Side-chain replacements in a minibinder against the UPF0235 protein BegalDRAFT_0095

The target is the UPF0235 protein BegalDRAFT_0095, from Gammaproteobacteria: MTFYRWDGADLILSVHVQPRASQTNIVGVHQDRLKIRTTATPVDGQANAELIKLLAKTFGVAKSHITLLQGDTSREKRFKIQSPRQLPPFIEKNE

The starting design is a 64-residue minibinder: GPLPPETEEDRRLDLEAVRQLRRAVRRLRRRGRFTARHAAFVRGQAQNYFPEIRAALLEILEEP

Folding the sequences together gives this model.
Amino acid sequence: MTFYRWDGADLILSVHVQPRASQTNIVGVHQDRLKIRTTATPVDGQANAELIKLLAKTFGVAKSHITLLQGDTSREKRFKIQSPRQLPPFIEKNE
Amino acid sequence: GPLPPETEEDRRLDLEAVRQLRRAVRRLRRRGRFTARHAAFVRGQAQNYFPEIRAALLEILEEP
């Protein structure tokens, strides 16, 4: 199983959060999850807001098109990204 | 003084990120699917790293 799947035009993304890092960015695929490091802690709304901001920029959508599906206070999170307009190289669209 | 432990782990993660991104870009290029937006992503990631890692990321864009 990979760290992402498509639900129609929407992307479902499984994430592992590494908190208390020096900066917030995508690291890469690790153990069937996309590892993202963040300056915030994973147990509060600041971490979720930071991740949504990063994902919005990465996938070219408004923040309102990103929904946290699972893991509100957990390092293991799952997001839904509505109709992403751009993809990083390690994610491919159904073709 | 010496770098904190999280900085060493950050460097290790940076190198892993470079390897994974390089592999993904190579795959896309072989299939004719590497785009200007992919290049922009790589450049954006490079700005978040120390010069050694930044150079390695930008080298991905120089590959045939």

The site combines a target strand, N25 through G28, with a loop containing P88, P89 and F90. The strand offers backbone groups for hydrogen bonding, the loop offers nonpolar rings, and charged target residues such as K35, R37 and E92 lie around them. The binder meets this surface with two helices. Every structure and binding outcome here comes from prediction, and none has been measured. Each step makes one replacement in the current lead, meaning the best design so far, and is judged against it.

If the binder is given H38T, it is predicted to bind the target worse. H38, in the second helix, hydrogen bonds to the backbone of target L87 and rests against target P89. Threonine is probably too short to do both, but the variant cannot be placed reliably, so its contacts are unknown. The starting design remains the current lead.

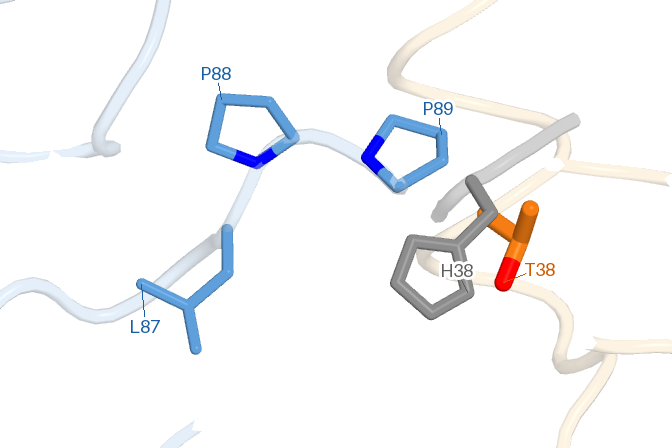
Close-up of H38T, with the old side chain in gray, the new one in orange, and target L87, P88 and P89 in blue. Here and below, any dashes link polar atoms that lie close in one sampled model; the text counts only contacts that most of the models share.

A24I leaves the predicted hold on the target far looser. A24, in the first helix, sits against target P89 and F90. There is no dependable model of the isoleucine at the interface, but a reasonable inference is that a space suited to a methyl group cannot take a larger, branched side chain. Alanine stays.

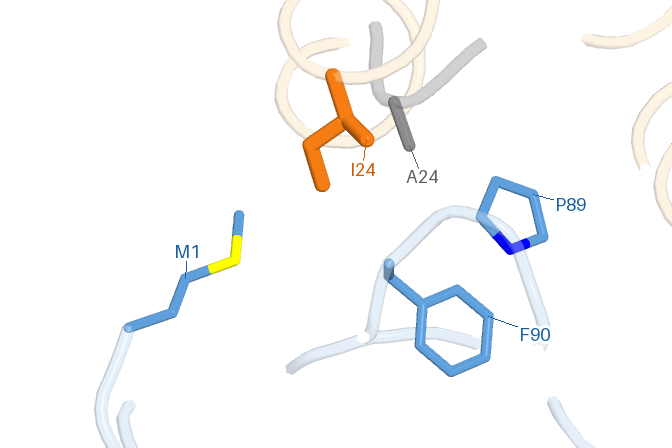
A24I, shown with target M1, P89 and F90.

L13Q yields a binder that is expected to grip the target more firmly. This first-helix position trades a nonpolar contact with target V27 for a hydrogen bond to target K35. With charged target side chains close by, an amide plausibly suits the surroundings better than leucine does. The L13Q variant becomes the current lead.

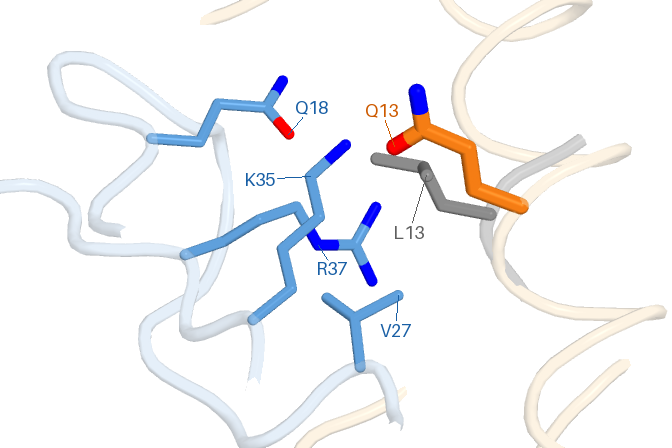
L13Q, shown with target Q18, V27, K35 and R37.

For L21F, the computed result is a loss of binding relative to the current lead. Leucine, in the first helix, touches both target P89 and F90, whereas phenylalanine keeps only F90. Binder F41 also loses target F90, and binder Q13 switches from target K35 to R37. The ring may crowd the packing shared by the two helices, at a cost that new contacts elsewhere do not repay. Leucine is retained.

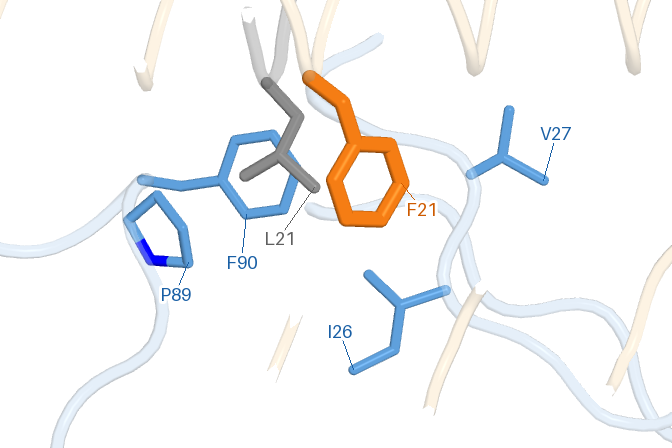
L21F beside target I26, V27, P89 and F90.

The expected effect of Q20N is that binding gets weaker. Q20 reaches from the first helix to hydrogen bond with the backbone of target V29. Asparagine has the same amide on a chain one methylene shorter and only grazes target G28 and V29, which suggests that reach matters here. The replacement is dropped.

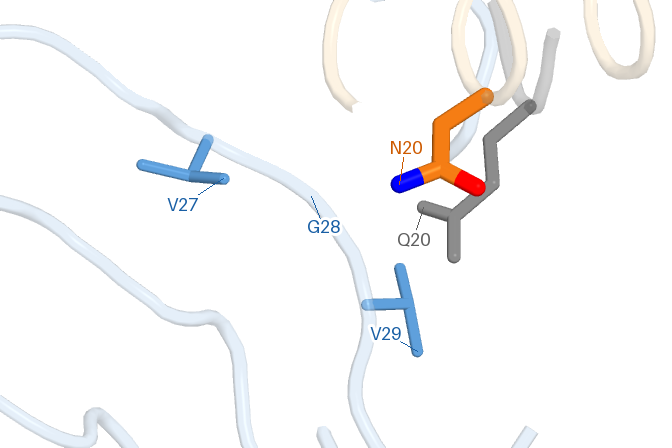
Q20N with target V27, G28 and V29.

With R33K, predicted binding holds about steady. R33, in the loop between the binder's helices, forms a salt bridge with target E92. Lysine keeps the positive charge but finds no lasting partner on the target, while binder R37 gains a hydrogen bond to target Q86. This particular salt bridge therefore looks dispensable. With no clear gain, the current lead keeps arginine.

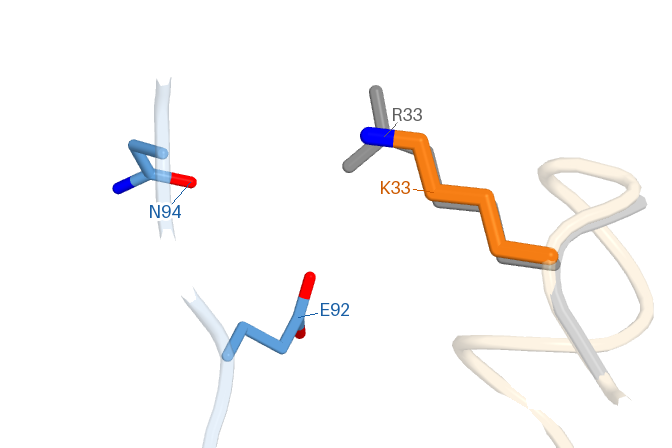
R33K with target E92 and N94.

Given R37S, the binder is predicted to bind the target better. The binder's R37, in the second helix, hydrogen bonds to the backbone of target R85 and lies against target Q86, while serine merely brushes Q86. The contacts alone do not explain the gain. Perhaps holding a long, positive side chain near a target arginine costs more than it returns. R37S joins L13Q in the current lead.

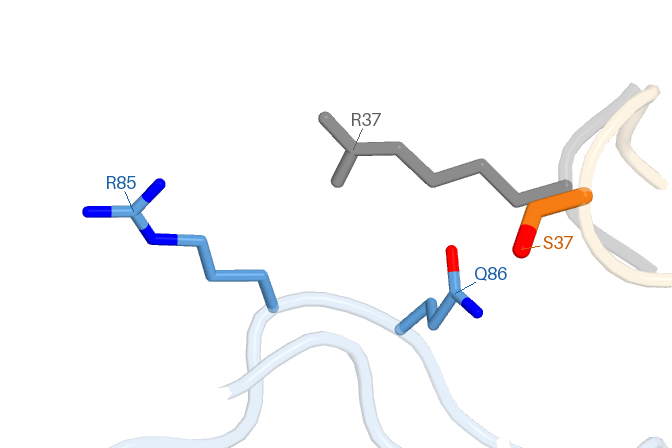
Binder R37S beside target R85 and Q86.

S37F leaves the modelled hold on the target about as it was. Phenylalanine turns serine's faint touch into packing against target Q86 and L87, and binder H38 picks up a hydrogen bond to the backbone of target L87. Since a large ring does as well as serine, the previous step probably owes more to removing arginine than to making the residue small. Serine stays.

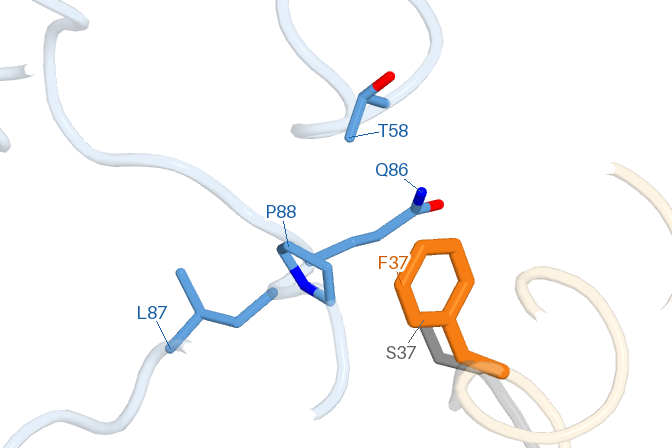
S37F with target T58, Q86, L87 and P88.

R31K yields a binder predicted to grip about as firmly as the current lead. Either side chain forms a salt bridge from the end of the first helix to target E92, so the two positive groups appear interchangeable here. The replacement is not carried forward.

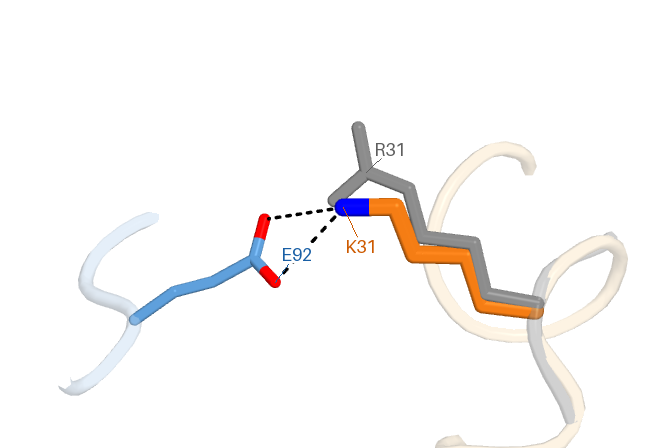
R31K next to target E92.

For Q45W, the result is a large loss in computed binding. In the second helix, tryptophan preserves glutamine's hydrogen bond to the backbone of target I26 and adds packing along target I26, V27 and G28. However, the binder shifts on the target. Binder A17 leaves target V27, binder Q20 loses its bond to target V29, and binder D10 and Q13 find new partners. The bulky indole seems to win its local contacts by displacing the first helix. Glutamine is kept.

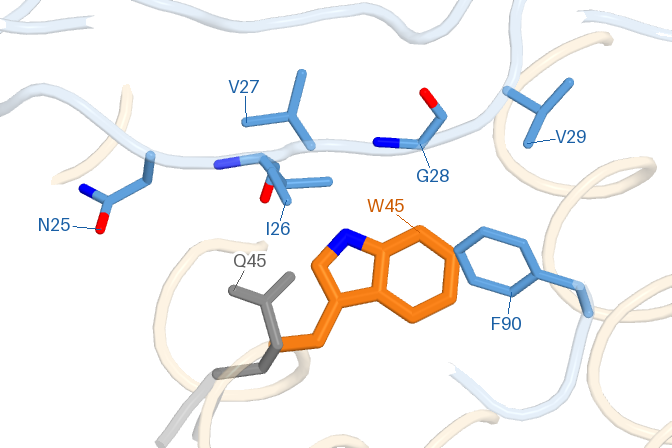
Q45W alongside target N25 through V29 and F90.

F41I is expected to make binding weaker. From the second helix, F41 lies against target T58, P88, P89 and F90. Isoleucine contacts target Q86, L87 and P88 instead, and amid other rearrangements binder Q45 and Y49 lose their hydrogen bonds to the target strand. A shorter, branched side chain apparently cannot substitute for a flat ring against target P89 and F90. The current lead is unchanged.

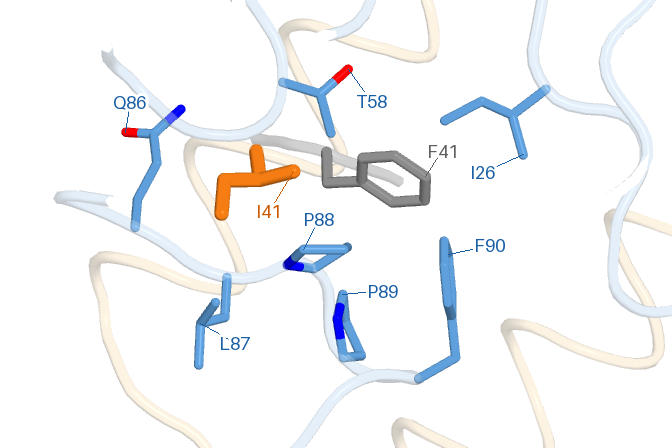
F41I with target I26, T58 and Q86 through F90.

With Q20F, predicted binding improves. The hydrogen bond to the backbone of target V29 disappears, and the ring settles among target F3, G28, V29, L34 and F90. Burying this largely nonpolar patch probably outweighs the lost bond, and it fits the poor showing of the short, polar asparagine. Elsewhere, binder D10 bonds to target S22, binder Q13 moves from target K35 to Q18, and binder Q45 releases target I26. The current lead now carries L13Q+Q20F+R37S.

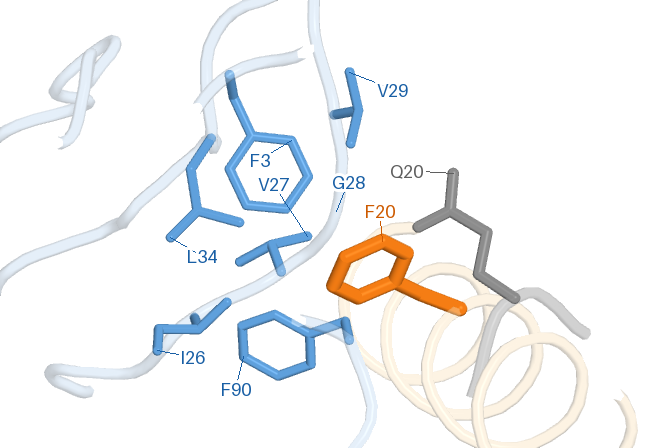
Q20F among target F3, I26 through V29, L34 and F90.

If the binder is given F20W, it is predicted to bind less well. Tryptophan covers much the same patch as phenylalanine, but touches target I26 and no longer F3. Binder Q13 and E16 also come away from target V27. The patch seems to have a size limit, with the larger ring disturbing its neighbours on the first helix. Phenylalanine stays.

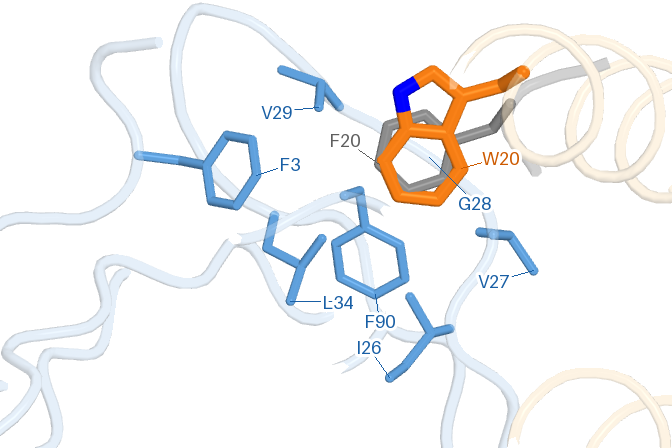
F20W among target F3, I26 through V29, L34 and F90.

L28Y leaves the predicted hold far looser than that of the current lead. Like leucine, tyrosine at this first-helix position lies against target P89 and E92, and it adds a hydrogen bond to the backbone of target I91. The local contacts thus do not explain the drop. Farther away, binder F20 loses target F3, binder E16 loses its salt bridge to target K35, and binder D10 loses its backbone bond to target R37. Accommodating the ring may strain the fit of the helix, and the replacement is discarded.

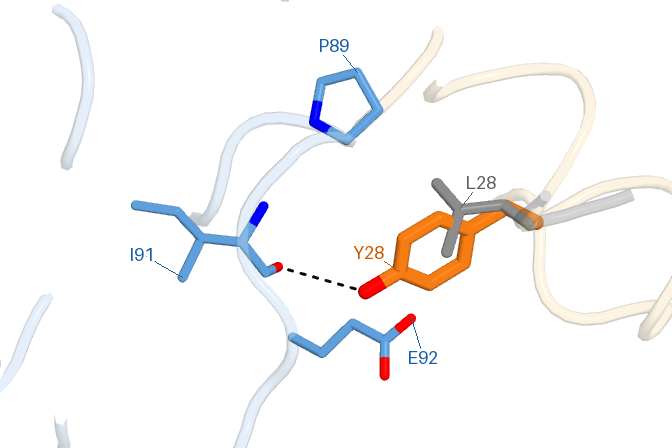
L28Y with target P89, I91 and E92.

S37H yields a binder expected to grip about as firmly as before. Histidine makes fuller contact with target Q86 than serine does, and binder Q13 gains a hydrogen bond to target R37. As with phenylalanine, extra contact from this position seems to count for little. The current lead keeps serine.

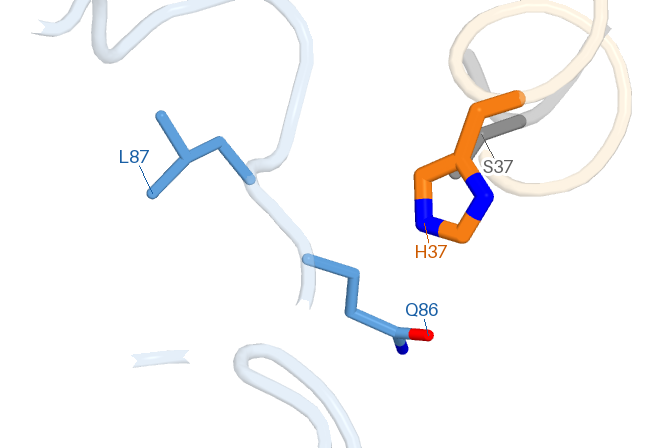
S37H beside target Q86 and L87.

For Y49Q, computed binding comes out roughly level with the current lead. This residue, in the loop after the second helix, exchanges a hydrogen bond to target N25 for one to target Q23, which binder D14 also engages. Binder D10, E16 and F20 lose the same contacts as with L28Y, so those losses alone are a weak explanation for that earlier drop. Tyrosine stays.

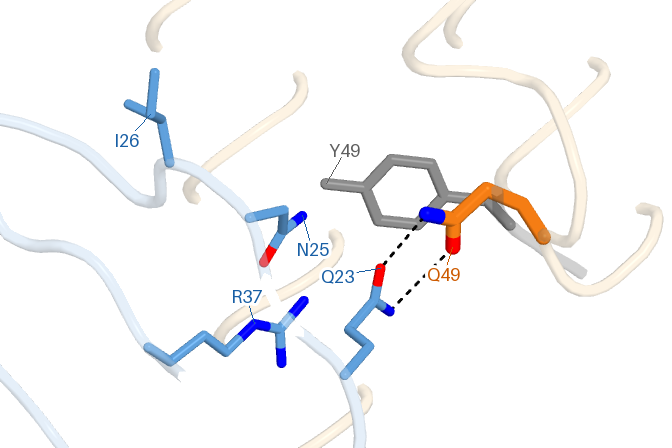
Y49Q with target Q23, N25, I26 and R37.

The predicted effect of R33G is weaker binding. The salt bridge to target E92 goes, binder L21 loses target P89, and binder Y49 loses its bond to target N25. Lysine also gives up that salt bridge, without penalty in an earlier lead, so the cause probably lies elsewhere. Glycine may make the loop between the helices too flexible, or a positive charge may help even without a fixed partner. Arginine is retained.

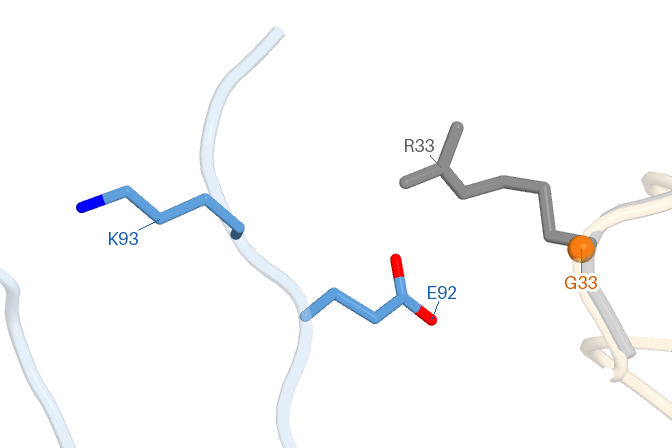
R33G with target E92 and K93.

With Y49F, modelled binding is essentially unchanged. Removing the hydroxyl removes the hydrogen bond to target N25, and the ring only skims target Q23, N25 and R37, while binder N48 comes into contact with N25. Together with Y49Q, this suggests that the tyrosine's bond is easy to do without. The current lead stands.

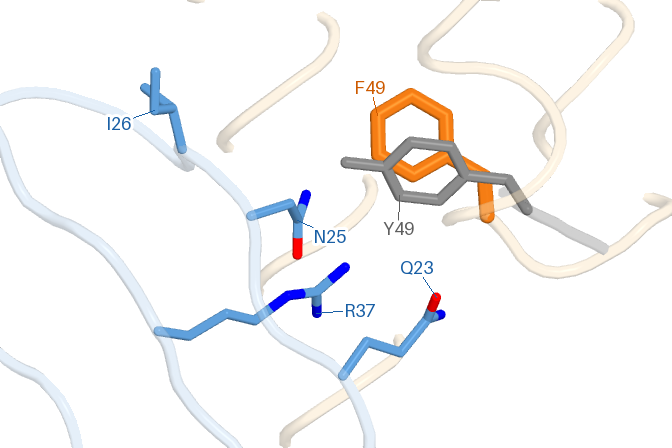
Y49F with target Q23, N25, I26 and R37.

Given Q13S, the binder is expected to bind much as it did. Glutamine hydrogen bonds to target Q18 and touches target V27 and R37. Serine keeps only the R37 contact, but binder E9 takes up a bond to target Q18, which may compensate. Polarity seems to matter more here than any particular partner. Glutamine stays.

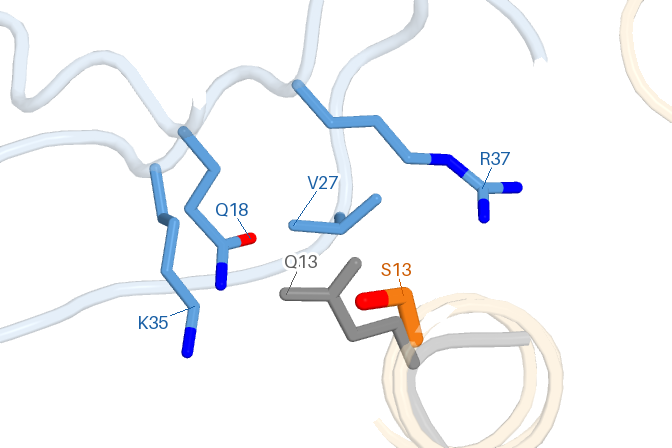
Q13S with target Q18, V27, K35 and R37.

The best design overall is L13Q+Q20F+R37S, which has a confidently modelled interface and is predicted to bind far better than the start.

Its sequence is: GPLPPETEEDRRQDLEAVRFLRRAVRRLRRRGRFTASHAAFVRGQAQNYFPEIRAALLEILEEP

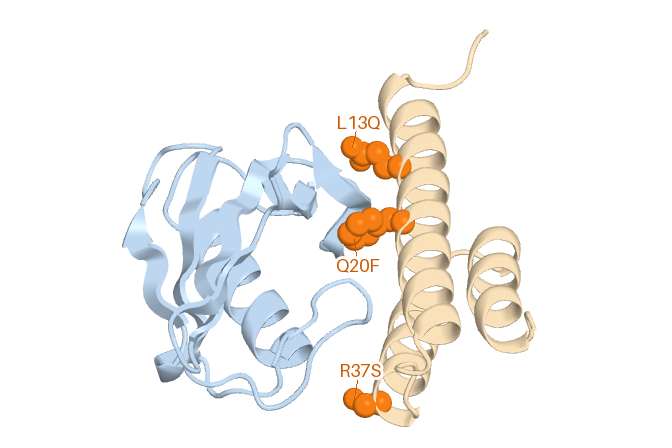
The whole final complex, with the target in pale blue, the binder in pale orange, and the side chains that differ from the start as orange spheres.

The predictions favor a closely fitted nonpolar centre against this target. Binder position 20 does best with phenylalanine, which spans target F3, G28, V29, L34 and F90. Around target P89 and F90, they favor keeping the binder's leucines at 21 and 28, the small alanine at 24, histidine at 38 and phenylalanine at 41. Binder A17 and V25 also contribute packing, and binder D14 and E16 pair with target R37 and K35 respectively, though these positions are untested.

Around that centre the predictions allow more freedom. They favor a polar residue, glutamine or serine, at binder position 13, and accept arginine or lysine at 31 and 33 near target E92. Serine, phenylalanine and histidine all serve at binder position 37, as do tyrosine, glutamine and phenylalanine at 49.

In the binder, they disfavor arginine at 37, glycine at 33, asparagine at 20, and shorter branched residues at 38 and 41. They also disfavor more bulk than the site appears to have room for, as with tryptophan at 20, phenylalanine at 21, and especially isoleucine at 24, tyrosine at 28 and tryptophan at 45. A replacement can add contacts of its own and still weaken predicted binding, so check what happens to the rest of the interface.